# An antibody Fv against a halobacterial output domain-containing protein

Target sequence: MDQFCSIPANPEITESLSPIEFDGETDSFQATYDNTRDSTSLAIVSVVATALDRAPRSLTPLQSVIETDALDKLATESATGFGTCDNISFEYEGFTITVTSEDVIEANPIEGA

Starting Fv, numbered sequentially along each chain: VH: QVQLVQSGAEVKKPGASVKVSCKASGYTFLVHNIHWVRQAPGQGLEWMGYIQLVLPKAEYNQKFKDRVTMTRDTSTSTVYMELSSLRSEDTAVYYCARIDSYFETPSYWGQGTLVTVSS VL: DVVMTQSPLSLPVTLGQPASISCRSSQSLVDDDGDTLLHWFQQRPGQSPRRLIYKVSNRDSGVPDRFSGSGSGTDFTLKISRVEAEDVGVYYCSQSEDYPITFGGGTKVEIK

Predicted structure:
């Protein structure tokens, strides 16, 4: 059975982040954003903080896991379709984070941890 | 129709362990975390920890010094709290609760499980 | 750990009269988002707790509008504008900004 739950985005961190959806088929959290209005790094932190029901500052700093300036640049290049990666993927706070060229952030729990 | 239904009361001797179950229904089990809060007779509320069900990952109040373990069973929509090396001071009602800080939903609490530790 | 201090510990109130409960935290409860993570719980005699108010002033669904919360930083107040018989119980403030989550010692509201 497909079970969808919607979580309000936190407007204090981001301007464009959609409500965060839970996909019961994949056990993942998903949201969309506008990478011209919000940095990809901040959008990711917002999705993960909401999924864990924690304040963003209580999370591992994203910059300790990935070069956030490089991430933001790659996400912008991916969205424009110019010869870059299709998706950007890395591990953060127990999730595999995927940022797609369609400005979708997915947080999938890591299997077999 | 969100419900959290806990296992029944238990009587234990000092040094034993207890495992309390909390069965969730009426909502998407993995989306919301489950907290455990206890209340000694005539006393206030004490947070023991919570489990982030989607990962899963538990975070514990350090007061319990590795005596507490929280787990979940997705197939039965059930969360467990196990407290080991019981002492008389552990006599309390143990609650499981869905308490969302960033979701705008009401809190939901189990009915409580009395654990009595006596020699 | 963040210490939550409530006063009074016992609050006898005449039916229909207002009640006010104070809660003070040992540190600011404002998170990086500007949210203040102070909450109020009610426990009626013989029952499980329930949350009344989250993030200072937001009533949970089904909570009567005679309950209101206010405050900022470290000082917070729960008010009941007109106490009813069903309001008897113990009220706890709680913070979730800095883990472990901690509760105040409770305020017992009784009808006198």
């Amino acid at each position: 059975m497909d079970q969808f739950c919607s979580i309000p985005a936190n407007p204090e961190i981001t301007e464009s982040l959609s409500p965060i959806e839970f996909d019961g088929e994949t056990d993942s959290f998903q949201a969309t954003y506008d990478n011209t209005r919000d940095s990809t790094s901040l959008a990711i932190v917002s999705v993960v903080a909401t999924a864990l029901d924690r304040a963003p500052r209580s999370l591992t700093p994203l910059q300790s896991v990935i070069e956030t300036d490089a991430l933001d640049k790659l996400a912008t290049e991916s969205a424009t379709g110019f010869g870059t990666c299709d998706n950007i993927s890395f591990e953060y706070e127990g999730f595999t984070i995927t940022v797609t060229s369609e400005d979708v952030i997915e947080a999938n729990p890591i299997e077999g941890a | 129709q969100v419900q959290l239904v806990q296992s029944g009361a238990e009587v234990k001797k000092p040094g034993a362990s207890v495992k309390v179950s909390c069965k969730a229904s009426g909502y998407t089990f993995l989306v919301h975390n489950i907290h455990w809060v206890r209340q000694a007779p005539g006393q206030g509320l004490e947070w023991m920890g919570y489990i982030q069900l989607v990962l899963p990952k538990a975070e514990y109040n350090q007061k319990f010094k590795d005596r507490v373990t929280m787990t979940r069973d997705t197939s039965t929509s059930t969360v467990y709290m196990e407290l080991s090396s019981l002492r008389s001071e552990d006599t309390a009602v143990y609650y499981c609760a869905r308490i969302d800080s960033y979701f705008e939903t009401p809190s939901y609490w189990g009915q409580g499980t009395l654990v009595t530790v006596s020699s | 750990d963040v210490v939550m201090t409530q006063s009074p510990l016992s609050l006898p109130v005449t039916l229909g009269q207002p009640a006010s409960i104070s809660c003070r935290s040992s540190q600011s409860l404002v998170d990086d988002d500007g949210d203040t993570l102070l909450h109020w719980f009610q426990q009626r005699p013989g029952q499980s707790p329930r949350r009344l108010i989250y993030k200072v002033s937001n009533r949970d669904s089904g909570v009567p509008d005679r309950f209101s919360g206010s405050g900022s930083g470290t000082d917070f107040t729960l008010k009941i504008s007109r106490v009813e018989a069903e309001d008897v119980g113990v009220y706890y403030c709680s913070q979730s900004e800095d883990y472990p989550i901690t509760f105040g010692g409770g305020t017992k509201v009784e009808i006198k």

All structures and binding effects here are computed predictions, not measurements.

## Around the target's L52–A55 stretch

The first variant combines heavy T28N/Q52S with light Y99I. Heavy T28 rests against target C5 and F22, heavy Q52 hydrogen-bonds to the target L52 backbone, and light Y99 lies against target R54. Once these changes are introduced, the Fv becomes a far weaker binder in the prediction. No reliable pose emerges to show which change is responsible.

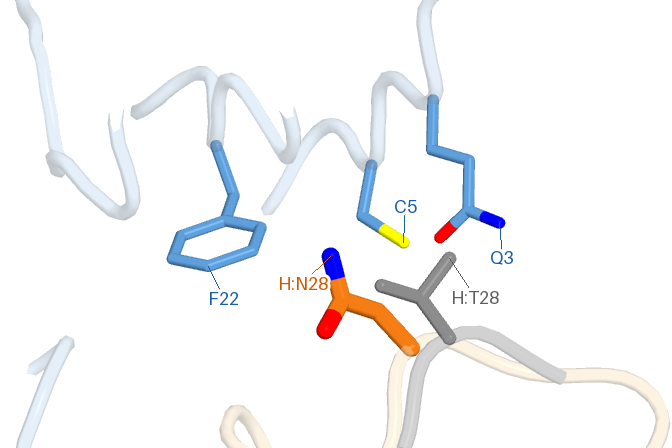
Heavy T28N near target C5 and F22, with the old side chain gray, the new one orange and the target blue. Dashes in these pictures mark polar contacts in a single prediction; the text follows the consensus of the predictions, so the two can differ.

Heavy N33R/I99Q/S101H replaces N33, which hydrogen-bonds to the target L52 backbone, I99, which grazes target D53, and S101, whose backbone bonds to D53. Predicted affinity stands below that of the current lead, still the starting design. The pose is uncertain, but larger side chains may crowd this stretch.

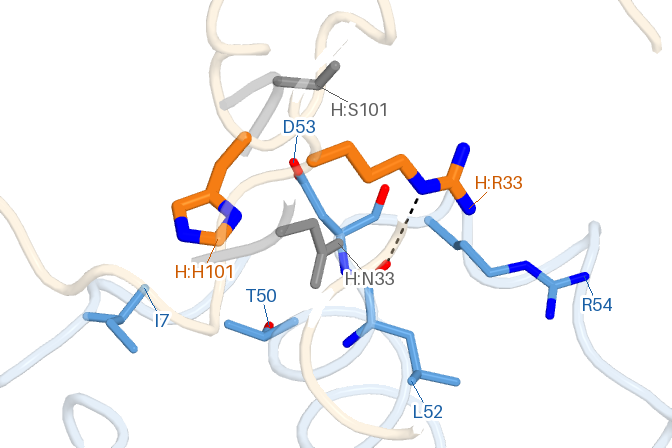
Heavy N33R/S101H beside target L52, D53 and R54.

Heavy S101P/Y102P alters residues whose backbones hydrogen-bond to target D53, with Y102 also covering D53, R54 and A55. Against the current lead, this variant loses heavily on predicted affinity and has no dependable pose. Consecutive prolines may restrict the loop too much.

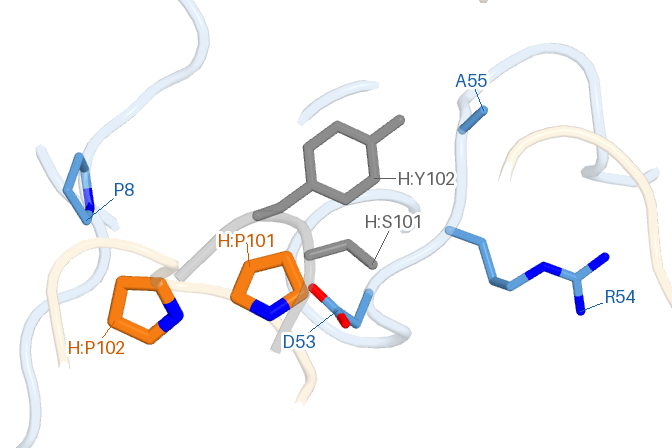
Heavy S101P/Y102P overlaid on the earlier pose, near target D53, R54 and A55.

Heavy T28D/N33F changes the threonine against target C5 and F22 and the asparagine bonded to the target L52 backbone. The variant is predicted to bind much less tightly than the current lead. Its placement is unresolved, though phenylalanine's side chain cannot supply asparagine's hydrogen bond.

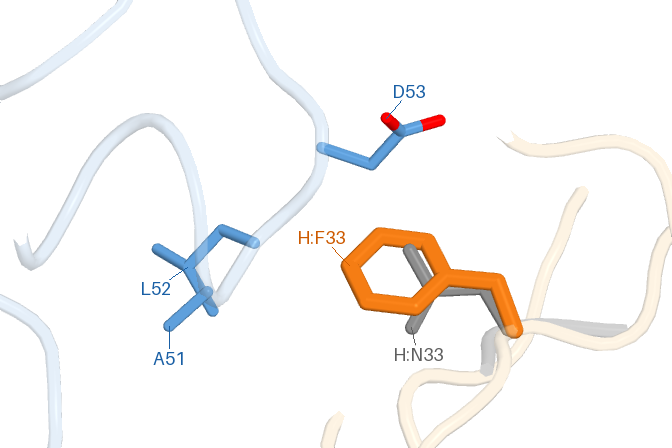
Heavy N33F overlaid on the earlier pose, near target A51, L52 and D53.

Consider heavy Y50S/Y102Q, where Y50 hydrogen-bonds to target R54 and Y102 spans target D53 to A55. The pair greatly hurts predicted binding. There is no trustworthy pose, but serine is probably too short to reach R54.

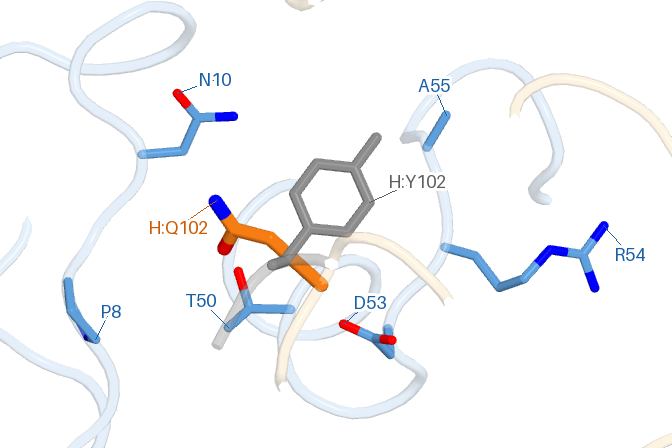
Heavy Y102Q overlaid on the earlier pose, near target D53, R54 and A55.

## The target's aromatic patch and its surroundings

Next come heavy V54F/Y102H and light Y99E. Heavy V54 touches target F29 and F95, while both tyrosines contact target R54. The combination is expected to impair binding severely, and it yields no clear pose. A phenyl ring may be too bulky for the valine's site.

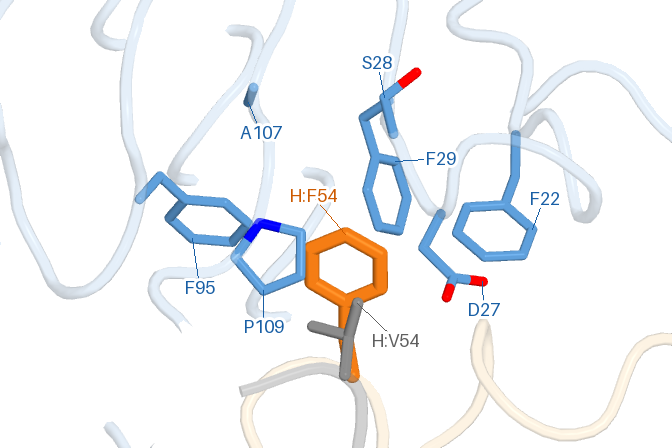
Heavy V54F near target F22, F29 and F95.

Heavy V31W/L55P/Y102F changes V31, against target C5 and F22, L55, against target L52, G94 and F95, and the tyrosine over target D53 to A55. With these changes, the modelled binder becomes far weaker. Its position is uncertain, but tryptophan and proline could both disturb close hydrophobic packing.

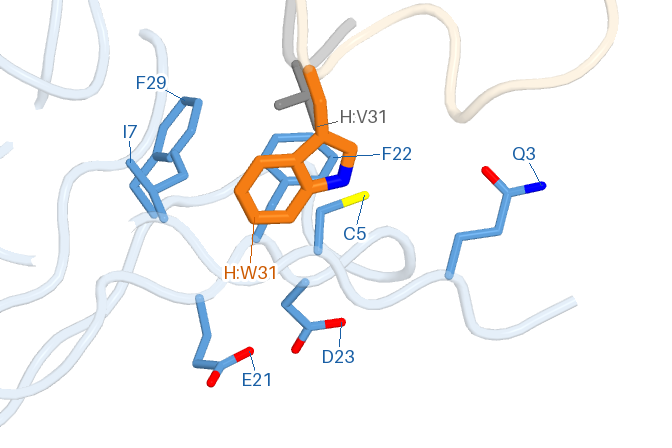
Heavy V31W overlaid on the earlier pose, near target C5, I7 and F22.

Heavy T28P/Y50F/E59L replaces the threonine beside target C5 and F22, along with Y50 and E59, which hold target R54 by a hydrogen bond and a salt bridge. Computed affinity falls far below that of the current lead. No convincing pose results, though removing both the hydroxyl and the carboxylate plausibly leaves R54 poorly paired.

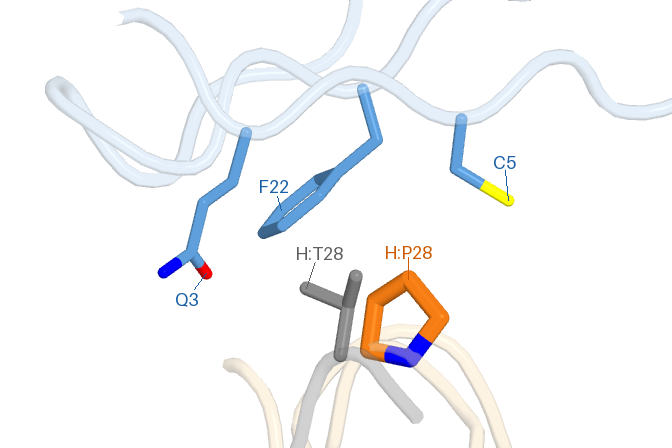
Heavy T28P near target Q3, C5 and F22.

In heavy L30K/V54I/P56G, the original L30 touches target F22 and D27, V54 touches target F29 and F95, and P56 has no lasting contact. This variant wins by a wide margin on predicted affinity and becomes the current lead. Heavy K30 forms a salt bridge with target D27, I54 additionally reaches target F22 and P109, and heavy L55 also meets P109. Charge pairing and fuller packing probably help, although no change is tested alone.

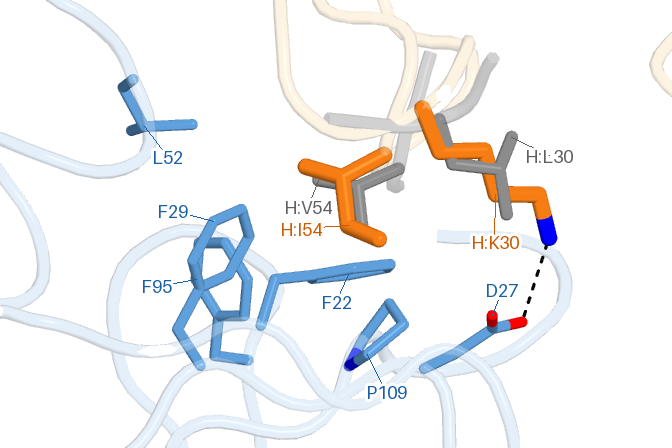
Heavy L30K/V54I near target F22, D27, F29, F95 and P109.

## The light-chain loops and their neighbours

Heavy Q52I/Y102P comes with light D32S. Heavy Q52 lies against target L52, heavy Y102 covers target D53 to A55, and light D32 touches target R57. The variant is predicted to bind less tightly than the current lead. Heavy I52 keeps its contact, but P102 shifts to target I7 and P8, and light S32 loses touch. Heavy D100 now meets target D53, while heavy N33 and L55 release target L52, which may account for the decline.

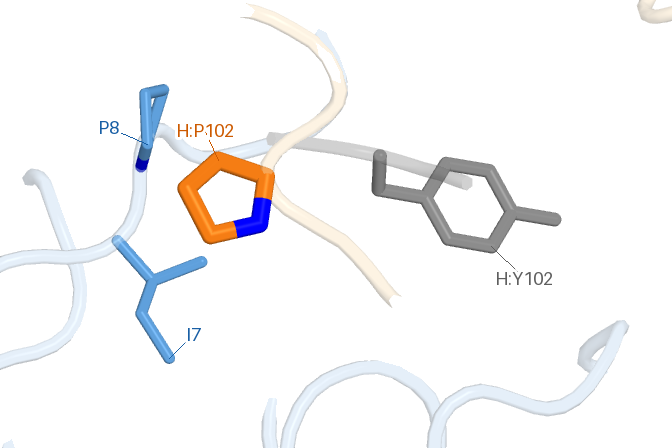
Heavy Y102P near target I7 and P8, with the earlier binder overlaid on the new pose.

Take light K55R/D60A, at positions with no persistent target contact. The pair helps predicted binding and is carried forward. Neither new residue makes a steady contact in this model, and light D32 lets go of target R57, so the contacts do not explain the gain. Removing a negative charge may suit this acidic target.

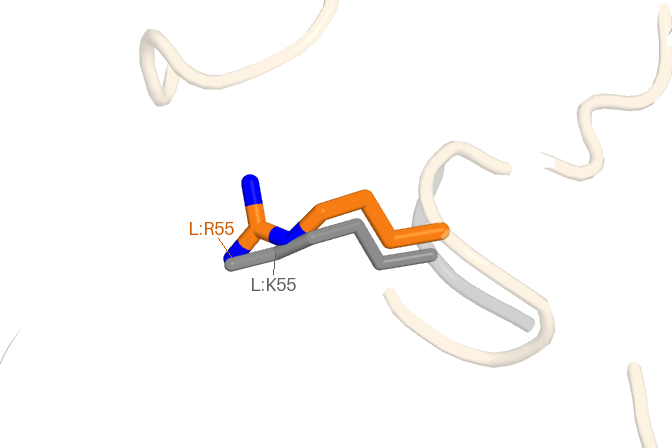
Light K55R, with no target residue close enough to be drawn.

## The target's charged side chains

Heavy Y27R/Y50W changes Y27, which has no stable contact, and Y50, which hydrogen-bonds to target R54. It is expected to impair binding greatly. Heavy R27 gains a salt bridge with target D2, but W50 merely rests against R54, and light Y99 loses its contact there. The weakened hold on R54 probably outweighs the new charge pair.

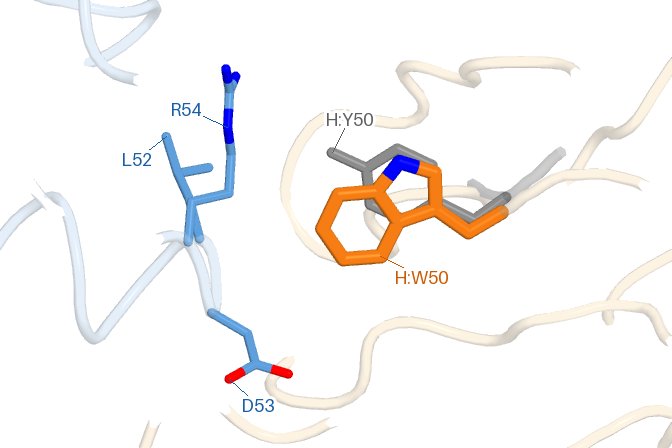
Heavy Y50W beside target L52, D53 and R54.

Heavy K30L/Y102W replaces the lysine paired with target D27 and the tyrosine whose backbone bonds to target D53. The Fv becomes a much weaker predicted binder. Heavy L30 touches target F22 but forms no salt bridge, while W102 spreads over target N10, I13, T50, D53, R54 and P56 and bonds to the R54 backbone. The broader contact apparently cannot offset the lost interactions.

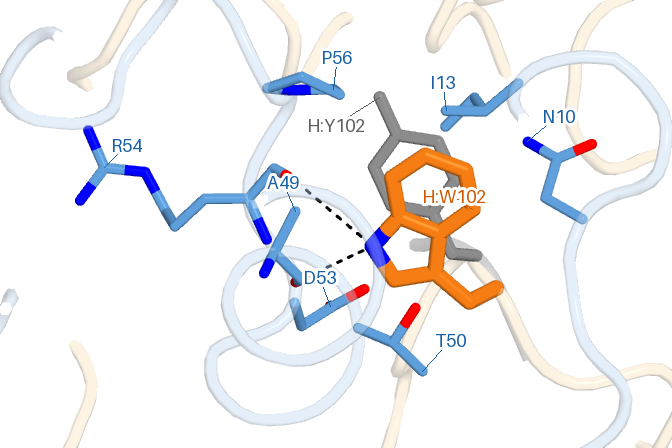
Heavy Y102W among target N10, I13, T50, D53, R54 and P56.

Heavy H32K/Y102P changes H32, which lacks a steady contact, and Y102, which bonds to target D53 and lies against target R54 and A55. Predicted affinity stands above that of the current lead, and the variant replaces it. Heavy K32 forms a salt bridge with D53, heavy N33 gains hydrogen bonds to it, and P102 rests against it. Since Y102P also appears in losing variants, its value probably depends on its companions, here the lysine.

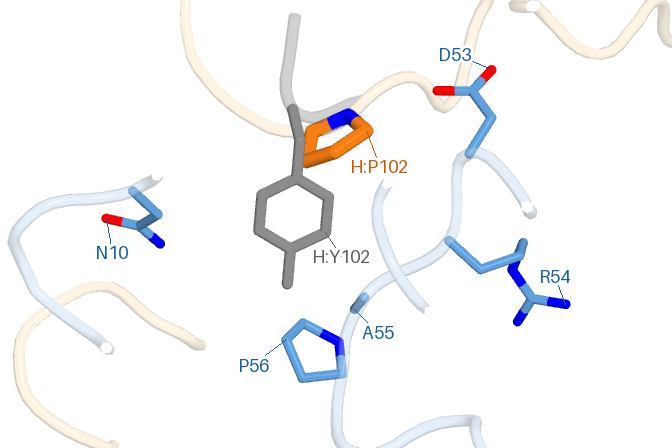
Heavy Y102P near target D53, R54 and A55.

Heavy I54V is joined by light D35E/Y99H. Heavy I54 contacts target F22, D27, F29, F95 and P109, light D35 pairs with target R57 near target E12, and light Y99 lies against target R54. Against the current lead, the variant loses badly on computed affinity. Light E35 preserves the aspartate's interactions, but heavy V54 retains only F29, light H99 disengages, and heavy S101 and P102 release target D53. These losses together probably explain the drop.

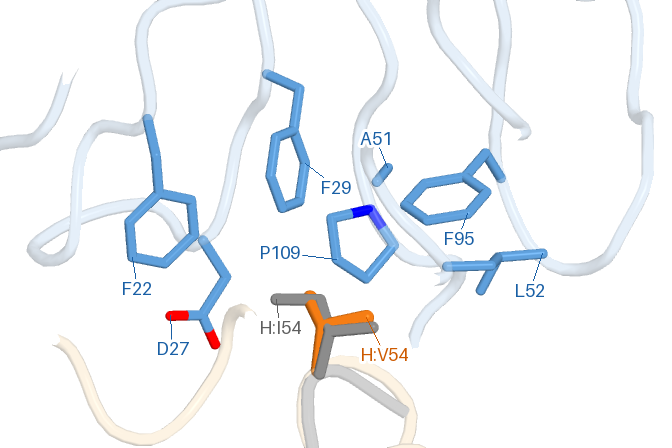
Heavy I54V near target F22, F29, F95 and P109.

## What the target wants

The best design carries heavy L30K/H32K/V54I/P56G/Y102P and light K55R/D60A. It has a confidently modelled interface and is predicted to bind far better than the start.

Final sequence: VH: QVQLVQSGAEVKKPGASVKVSCKASGYTFKVKNIHWVRQAPGQGLEWMGYIQLILGKAEYNQKFKDRVTMTRDTSTSTVYMELSSLRSEDTAVYYCARIDSPFETPSYWGQGTLVTVSS VL: DVVMTQSPLSLPVTLGQPASISCRSSQSLVDDDGDTLLHWFQQRPGQSPRRLIYRVSNRASGVPDRFSGSGSGTDFTLKISRVEAEDVGVYYCSQSEDYPITFGGGTKVEIK

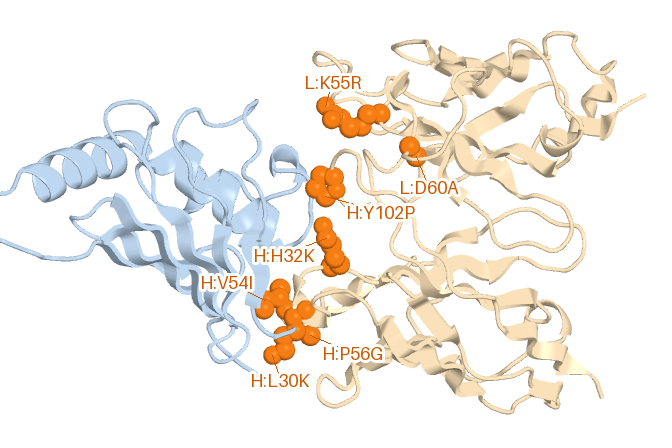
The final complex, with the target pale blue, the binder pale orange and the changed side chains as orange spheres.

The predictions favor medium-sized aliphatic side chains against the target's F22, F29 and F95 patch: heavy V31, I54 and L55, with T28 at its edge. They also favor complementary charges around it. Heavy K30 pairs with target D27 and heavy K32 with target D53, while in the final model light R55 pairs with target E12, and light D35 and E97 with target R57.

Along target L52 to R54, the preferred partners are small polar residues at heavy N33 and S101, the hydroxyl of heavy Y50, and the ring of light Y99. Although changes are always tested in combination, the predictions argue against replacing these residues, placing bulky aromatics at heavy 31 or 54, or trading a charge pair for more contact area.